# Substitutions in a minibinder against a PemK/MazF family toxin

The target is a type II toxin-antitoxin system PemK/MazF family toxin from Acidimicrobiales.

Target sequence: MIETGEVHLADVNEERRRLVLVVSTSSFHQRSNRVLVAPQIMGAPEDVALPWRVQVDTTVFAIDRMRTVPIERLLERVDRAPSTTCAAIRRAVRFIA

Starting binder: NNNSSSDSKLVQKLKDLVEWYKEKAEKTGKKRIKKLAKYLDEVYEDSGGNAKIIKERVEKELLKKFPGRFPRMILEYLLSN

This is the structural model for those sequences.
Amino acid sequence: MIETGEVHLADVNEERRRLVLVVSTSSFHQRSNRVLVAPQIMGAPEDVALPWRVQVDTTVFAIDRMRTVPIERLLERVDRAPSTTCAAIRRAVRFIA
Amino acid sequence: NNNSSSDSKLVQKLKDLVEWYKEKAEKTGKKRIKKLAKYLDEVYEDSGGNAKIIKERVEKELLKKFPGRFPRMILEYLLSN
């Protein structure tokens, strides 16, 4: 079961696979067969100092660039963020919604 | 002028930024983050929560005090719908 706060390697229709942070809940995934994800960014360190960015370990994810993808685009779970990450995700979403 | 829905969003956005940057400054100890938190807090306090005053101040001051890409994104956030 894919859950909020997981980090997955994903095929997002780009030349290279990217890490994504799962933003949506498992119930949404089951009902829709889709996942709302925030892609990693390869930005400067100052990008982590924006409220709509979420850092997991050393990777920064852009909540402001969320998109829905089919669940099969998530290729491999590579991390499970700590429980505090779900709160950070919700807070970041509140800044942009 | 009489734009109460947009005005209340601006005031709330500023309050949310102040809270977030105060926490970020405390967690990281970074001088620039602390200065930004202090500036935003002062804008809110000095304005008495008046959206027109807040808007005028951030439009004139923010990028002069904090040049760069991420302060520009903050300004755009504050001024956007």

All structures and outcomes here are computed predictions, and no binding has been measured.

## D16A + K24Y + M73D

In the starting binder, our reference, Asp16 rests on target Phe95, Lys24 grazes target Val48 and Ala49, and Met73 meets target Leu50. What does substituting them do?

Result: The mutant is superior by the score and becomes the reference. Ala16 and Asp73 keep their partners, while Tyr24 and binder Phe70 now pack against Ala49. Extra nonpolar contact may help, though no substitution is isolated.

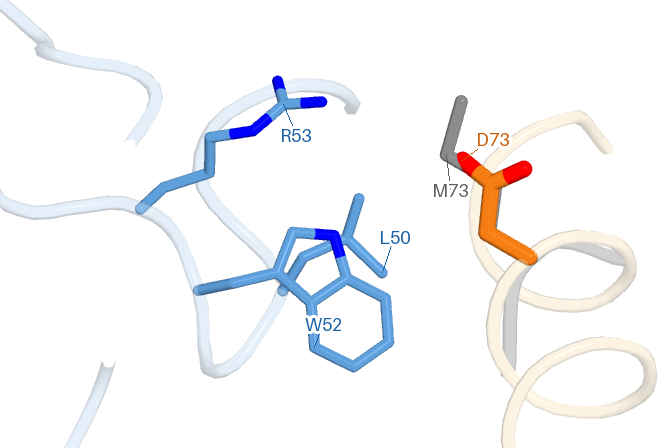
M73D near target Leu50, Trp52 and Arg53, with the old side chain gray, the new one orange and target residues blue. Throughout, dashed lines are the polar contacts of just the one model drawn; the text follows the consensus of the predictions, so the two can differ.

## E19Y + Y21L

Binder Glu19 skims target Arg91. Binder Tyr21 covers target Ala49 and Pro51 and hydrogen-bonds to the Ala49 backbone. How do tyrosine and leucine compare?

Result: They are predicted to impair binding severely, leaving no reliable placement. Leucine lacks the ring and hydroxyl of Tyr21, a plausible cause.

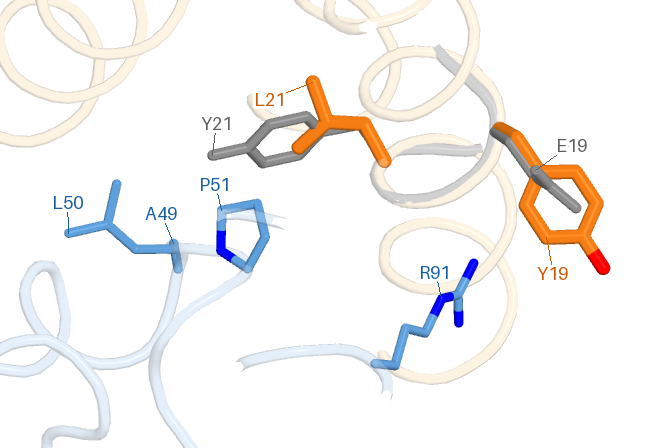
E19Y + Y21L on the earlier pose, near target Ala49, Pro51 and Arg91.

## L17M + W20Q

Binder Leu17 touches target Pro51 and Phe95, while binder Trp20 spans those plus Ala49, Leu50 and Arg91. What follows from methionine and glutamine?

Result: This mutant is far inferior by the score, and its position is uncertain. Polar glutamine probably cannot replace a broad ring on this largely hydrophobic patch.

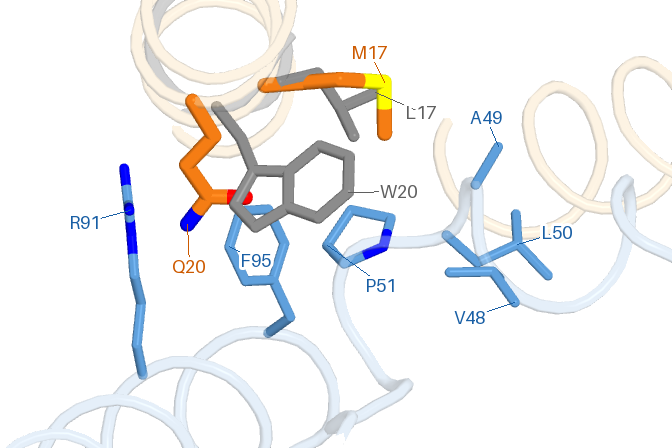
L17M + W20Q on the earlier pose, near target Leu50, Pro51 and Phe95.

## L17A + E23D + F70R

Alongside Leu17, this changes binder Glu23, salt-bridged to target Arg91, and binder Phe70, which lies against target Glu46, Ala49 and Leu50. What is the effect?

Result: Predicted binding is greatly impaired, with no dependable pose. Alanine removes bulk, aspartate shortens the acid's reach and arginine brings charge beside Leu50; any could be responsible.

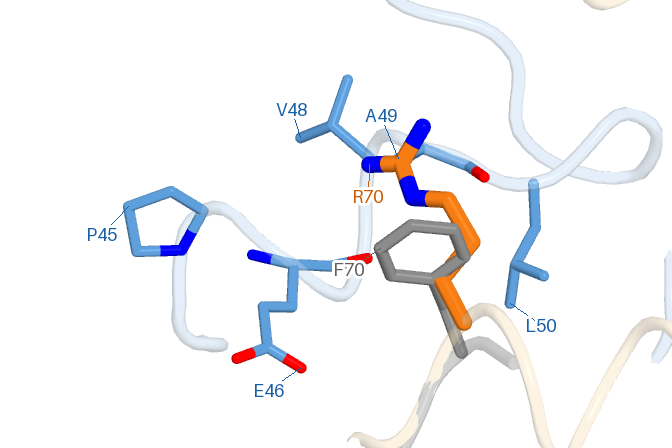
F70R on the earlier pose, near target Glu46, Ala49 and Leu50.

## A16D + W20F

Binder Ala16 and Trp20 both touch target Phe95. How does the design fare with aspartate and a smaller ring?

Result: By the score, it is inferior. Phe20 misses target Ala49, binder Leu17 and Tyr21 leave target Pro51, and binder Tyr77 loses its hydrogen bond to the Phe95 backbone. A new salt bridge from binder Arg32 to target Glu46 apparently cannot offset the looser fit.

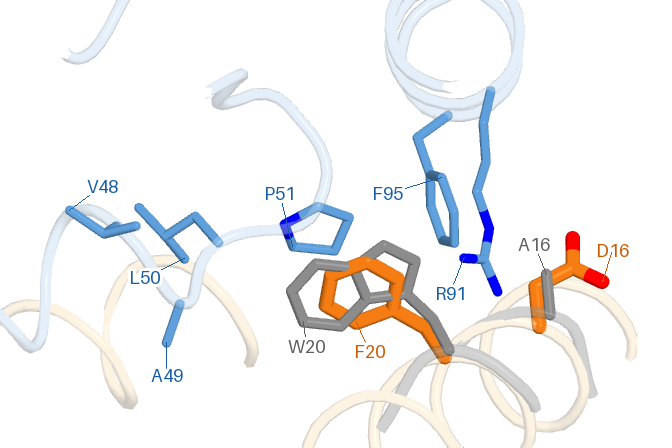
A16D + W20F near target Ala49, Pro51 and Phe95.

## R69I + D73L

Binder Arg69 forms a salt bridge with target Asp47, and binder Asp73 sits against target Leu50. What happens when both become hydrophobic?

Result: The pair is predicted to impair binding. Leu73 still meets Leu50, but Ile69 only brushes target Glu46, and binder Phe70 leaves target Ala49. The missing charge pair is a likely cost.

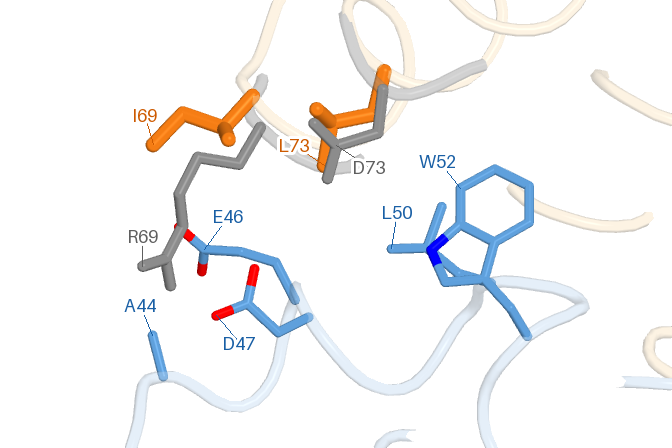
R69I + D73L near target Glu46, Asp47 and Leu50.

## Y24K + Y77S

Binder Tyr24 contacts target Ala49. Binder Tyr77 lies on target Trp52 and Phe95, hydrogen-bonding to the latter's backbone. What comes of replacing both?

Result: The mutant is much inferior by the score and cannot be placed reliably. The starting design accommodates Lys24, so suspicion falls on serine, perhaps too short to reach Tyr77's partners.

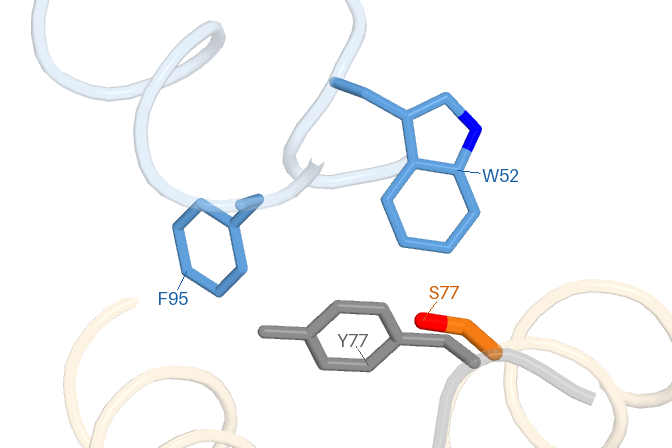
Y77S near target Trp52 and Phe95.

## W20F + Y24F

Binder Trp20 and Tyr24 share target Ala49. How does phenylalanine serve in both places?

Result: A large impairment of binding is predicted. Phe24 retains Ala49 but Phe20 does not, and binder Leu17 and Tyr21 again lose target Pro51. Seeing these losses in both W20F mutants suggests that tryptophan's larger ring seats the helix.

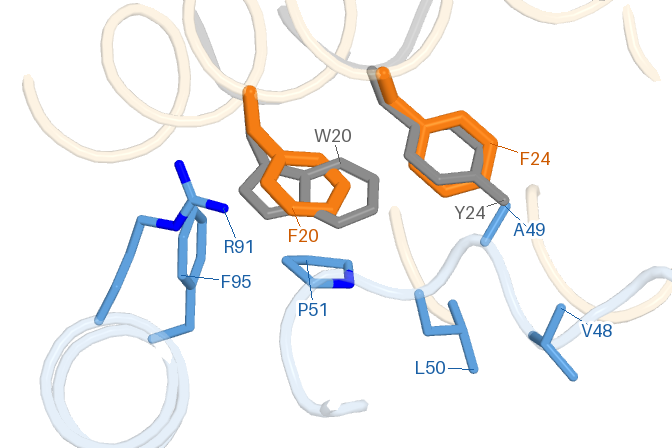
W20F + Y24F near target Ala49, Leu50 and Pro51.

## E23R + I33M + Y77P

Binder Glu23 pairs with target Arg91, Ile33 grazes target Ala49, and Tyr77 contacts target Trp52 and Phe95. What do these substitutions bring?

Result: The score marks this mutant as far inferior, and no convincing pose emerges. Arg23 would face a like charge, and proline may distort the binder's fourth helix.

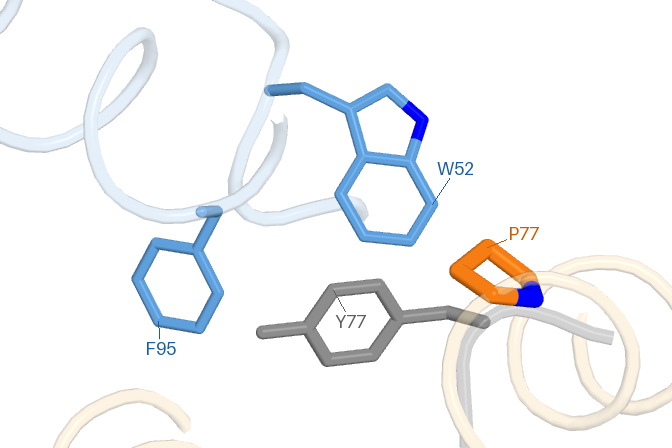
Y77P on the earlier pose, near target Trp52 and Phe95.

## F70M + Y77N

Binder Phe70 covers target Glu46, Ala49 and Leu50, while Tyr77 meets target Trp52 and Phe95. What happens without these rings?

Result: The mutant is predicted to improve binding and becomes the reference. Met70 gives up Ala49 but keeps its other partners and hydrogen-bonds through its backbone to Glu46, which also pairs with binder Arg32. Asn77 retains Trp52 and the bond to the Phe95 backbone. The polar gains may outweigh the lost packing.

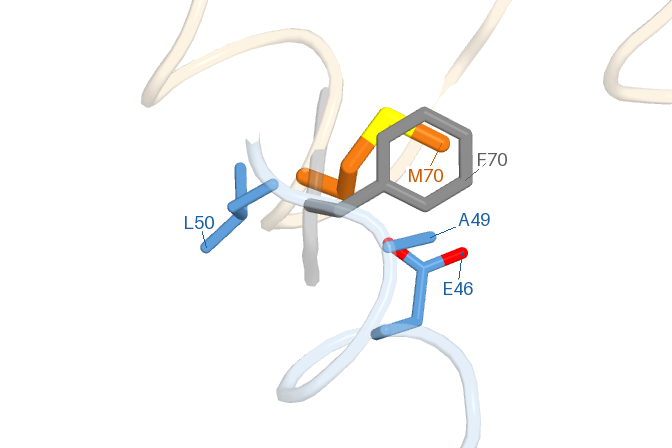
F70M near target Glu46, Ala49 and Leu50.

## Y21H + M70I + D73G

Binder Tyr21 engages target Ala49 and Pro51, Met70 engages target Glu46 and Leu50, and Asp73 now only skims target Leu50 and Trp52. How does this combination compare?

Result: It is far inferior by the score, without a trustworthy pose. Histidine's shorter reach, isoleucine's branching or glycine's poor helix propensity could each contribute.

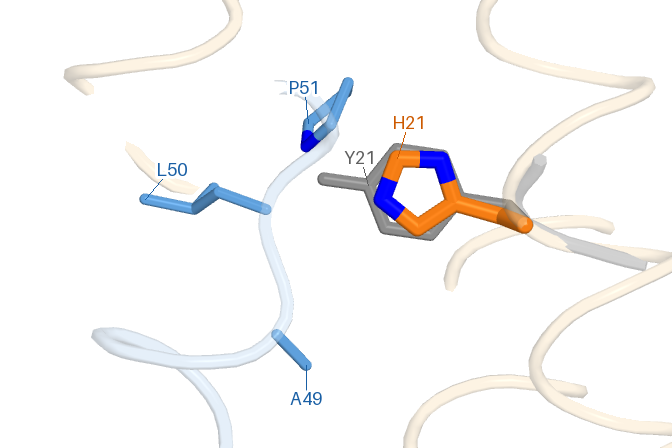
Y21H near target Ala49, Leu50 and Pro51.

## Y24H + P71F

Binder Tyr24 packs against target Ala49, and binder Pro71 brushes target Glu46. What do histidine and phenylalanine change?

Result: Binding is predicted to be impaired. His24 hardly reaches Ala49, and Phe71 finds no lasting partner. Binder Met70 gains Ala49 as Tyr21 loses its packing there, and the Arg32 and Met70 bonds to Glu46 vanish. Replacing proline may shift the neighbouring backbone.

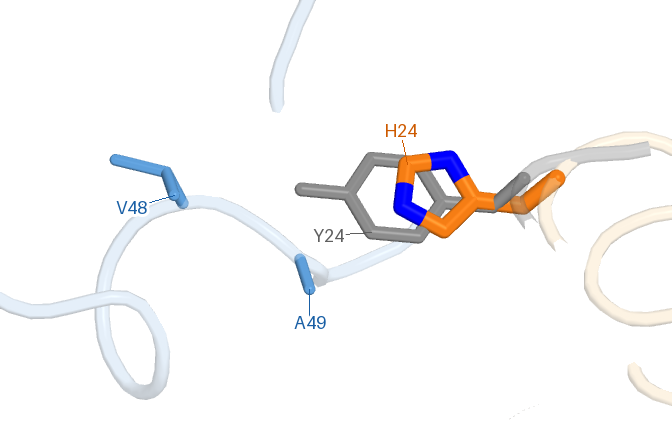
Y24H near target Val48 and Ala49.

## E19Q + M70H

Binder Glu19 lies at the edge of target Arg91, and Met70 meets target Glu46 and Leu50. What do glutamine and histidine do here?

Result: The mutant is inferior by the score. Gln19 stays marginal. His70 adds packing on target Ala49 and a bond to its backbone, but the Arg32 and position 70 bonds to Glu46 disappear, apparently a poor exchange.

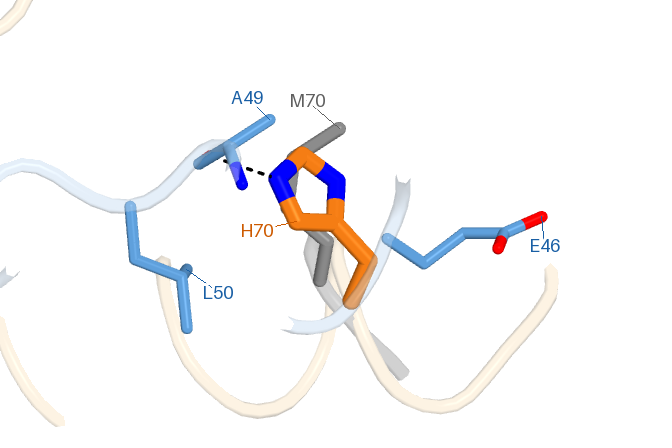
M70H near target Glu46, Ala49 and Leu50.

## L17K + E19L + N77Q

Binder Leu17 and Asn77 both contact target Phe95, Asn77 also touches target Trp52, and Glu19 skims target Arg91. How does the mutant fare?

Result: These substitutions are predicted to impair binding heavily, and the pose is unresolved. Lysine puts charge beside an aromatic ring, while glutamine may overshoot asparagine's hydrogen-bonding position.

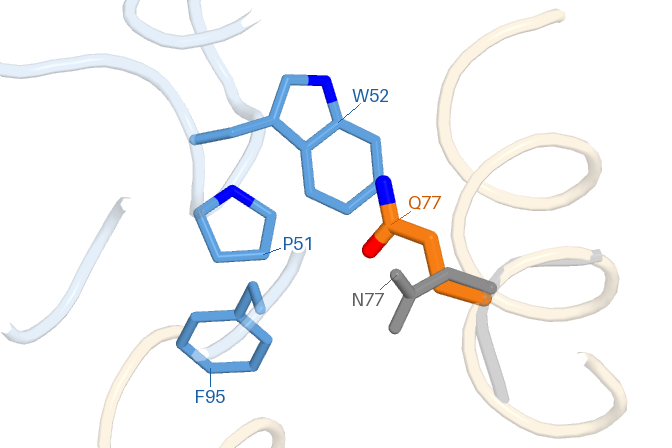
N77Q on the earlier pose, near target Pro51, Trp52 and Phe95.

## A16T + L17S + N77L

Binder Ala16, Leu17 and Asn77 all meet target Phe95. What follows from changing them together?

Result: By the score the mutant is greatly inferior, with no secure placement. Serine likely strips hydrophobic cover from Phe95, and leucine's side chain cannot hydrogen-bond.

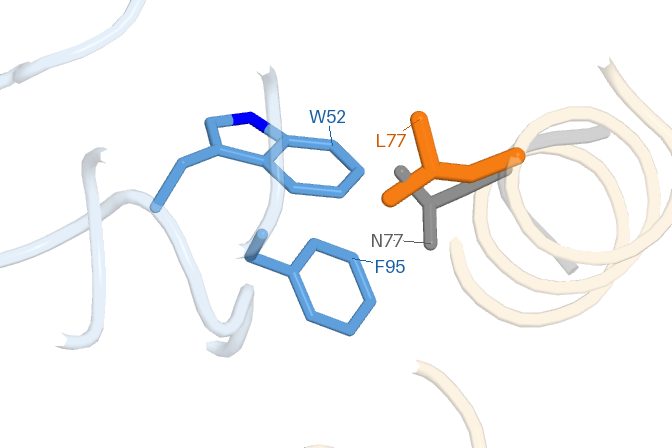
N77L near target Trp52 and Phe95.

## S8K + E45K

Binder Ser8 and Glu45, in the first and second helices, have no consistent target contact. Does lysine there matter?

Result: Superior by the score, this mutant becomes the reference. Neither lysine touches the target steadily, so the contacts do not explain the gain.

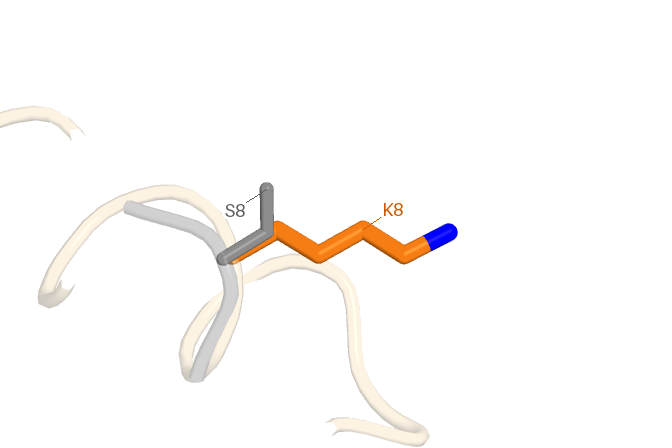
S8K, with no target residue close enough to draw.

## R69E + M70F + N77D

Binder Arg69 pairs with target Asp47, Met70 bonds to target Glu46, and Asn77 bonds to the backbone of target Phe95. What do two acids and a ring do?

Result: The prediction is sharply impaired binding and no reliable pose. Earlier references accommodate Phe70, so likelier causes are Glu69 repelling Asp47 and Asp77 lacking a side-chain hydrogen-bond donor.

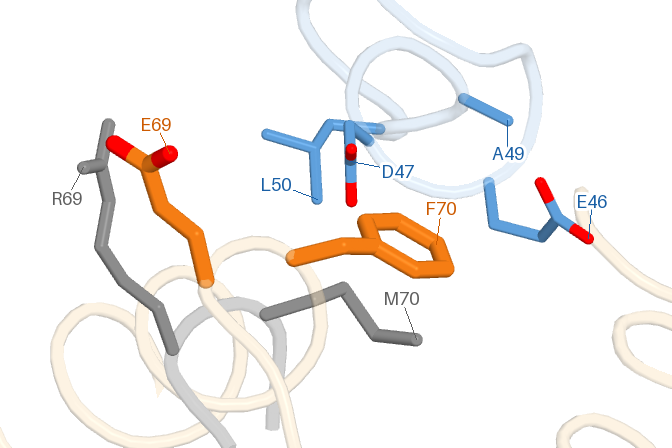
R69E + M70F near target Glu46, Asp47 and Leu50.

## A16T + L17F + K30R

Binder Ala16 and Leu17 rest on target Phe95, and loop residue Lys30 grazes target Pro45. How do larger side chains compare?

Result: The mutant proves far inferior by the score, its placement doubtful. Threonine and phenylalanine may crowd Phe95, although their effects are not separated.

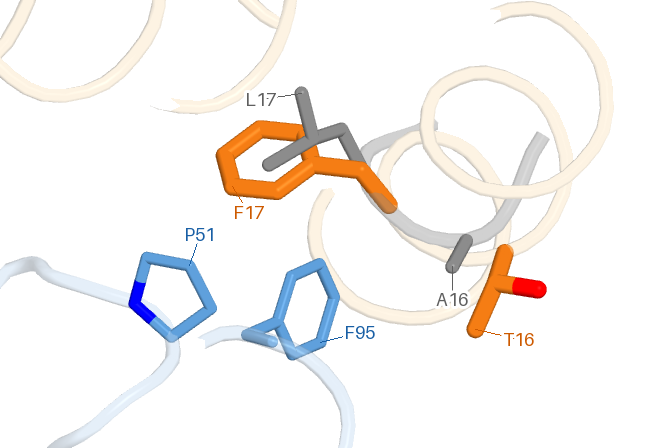
A16T + L17F on the earlier pose, near target Pro51 and Phe95.

## K30T + I33V + R69V

Binder Lys30 and Ile33 lightly touch target Pro45 and Ala49, respectively, and Arg69 pairs with target Asp47. What does shortening them do?

Result: It is predicted to impair binding greatly. None of the new residues holds a target contact, though binder Ile74 gains target Leu50. Losing the Asp47 salt bridge is again a likely factor.

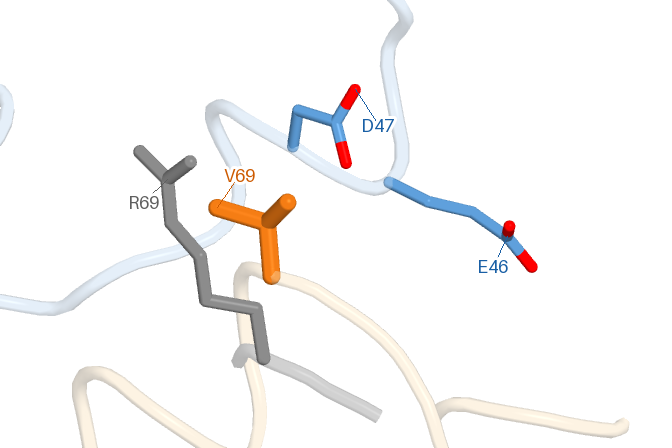
R69V near target Glu46 and Asp47.

## What the target wants from a binder

The best design carries S8K + D16A + K24Y + E45K + F70M + M73D + Y77N. It is far superior to the start by the score, and its interface is modelled with confidence.

Final binder: NNNSSSDKKLVQKLKALVEWYKEYAEKTGKKRIKKLAKYLDEVYKDSGGNAKIIKERVEKELLKKFPGRMPRDILENLLSN

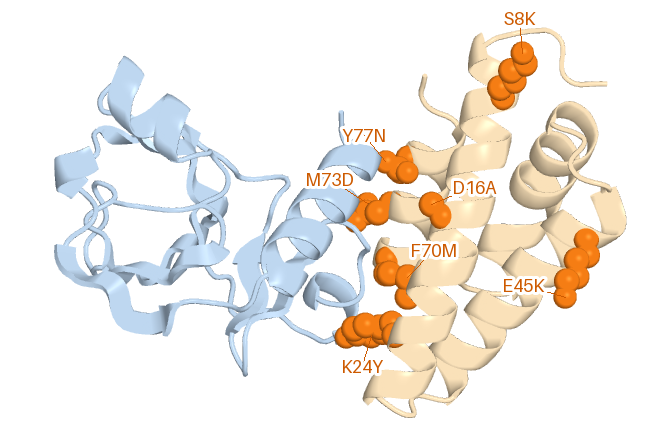
The final complex, with the target pale blue, the binder pale orange and side chains that differ from the start as orange spheres.

Since every mutant combines substitutions, preferences at single positions are inferences. The predictions favor aromatic cover for the target's Ala49–Leu50–Pro51 loop: a large ring at binder Trp20, Tyr21 with its bond to the Ala49 backbone, and Tyr24 alongside. Against target Phe95 they favor small Ala16 and aliphatic Leu17.

Around this hydrophobic centre they favor complementary charges, with binder Glu23 facing target Arg91, Arg69 facing Asp47, and Arg32 facing Glu46. Flexible, nonpolar Met70 suits target Leu50 while its backbone bonds to Glu46. Binder position 77 appears to need a neutral hydrogen-bonding group that reaches the Phe95 backbone beside target Trp52, as asparagine and tyrosine do.

The predictions argue against shrinking binder Trp20, replacing Leu17 or Tyr21, and removing or reversing the charges at positions 23 and 69.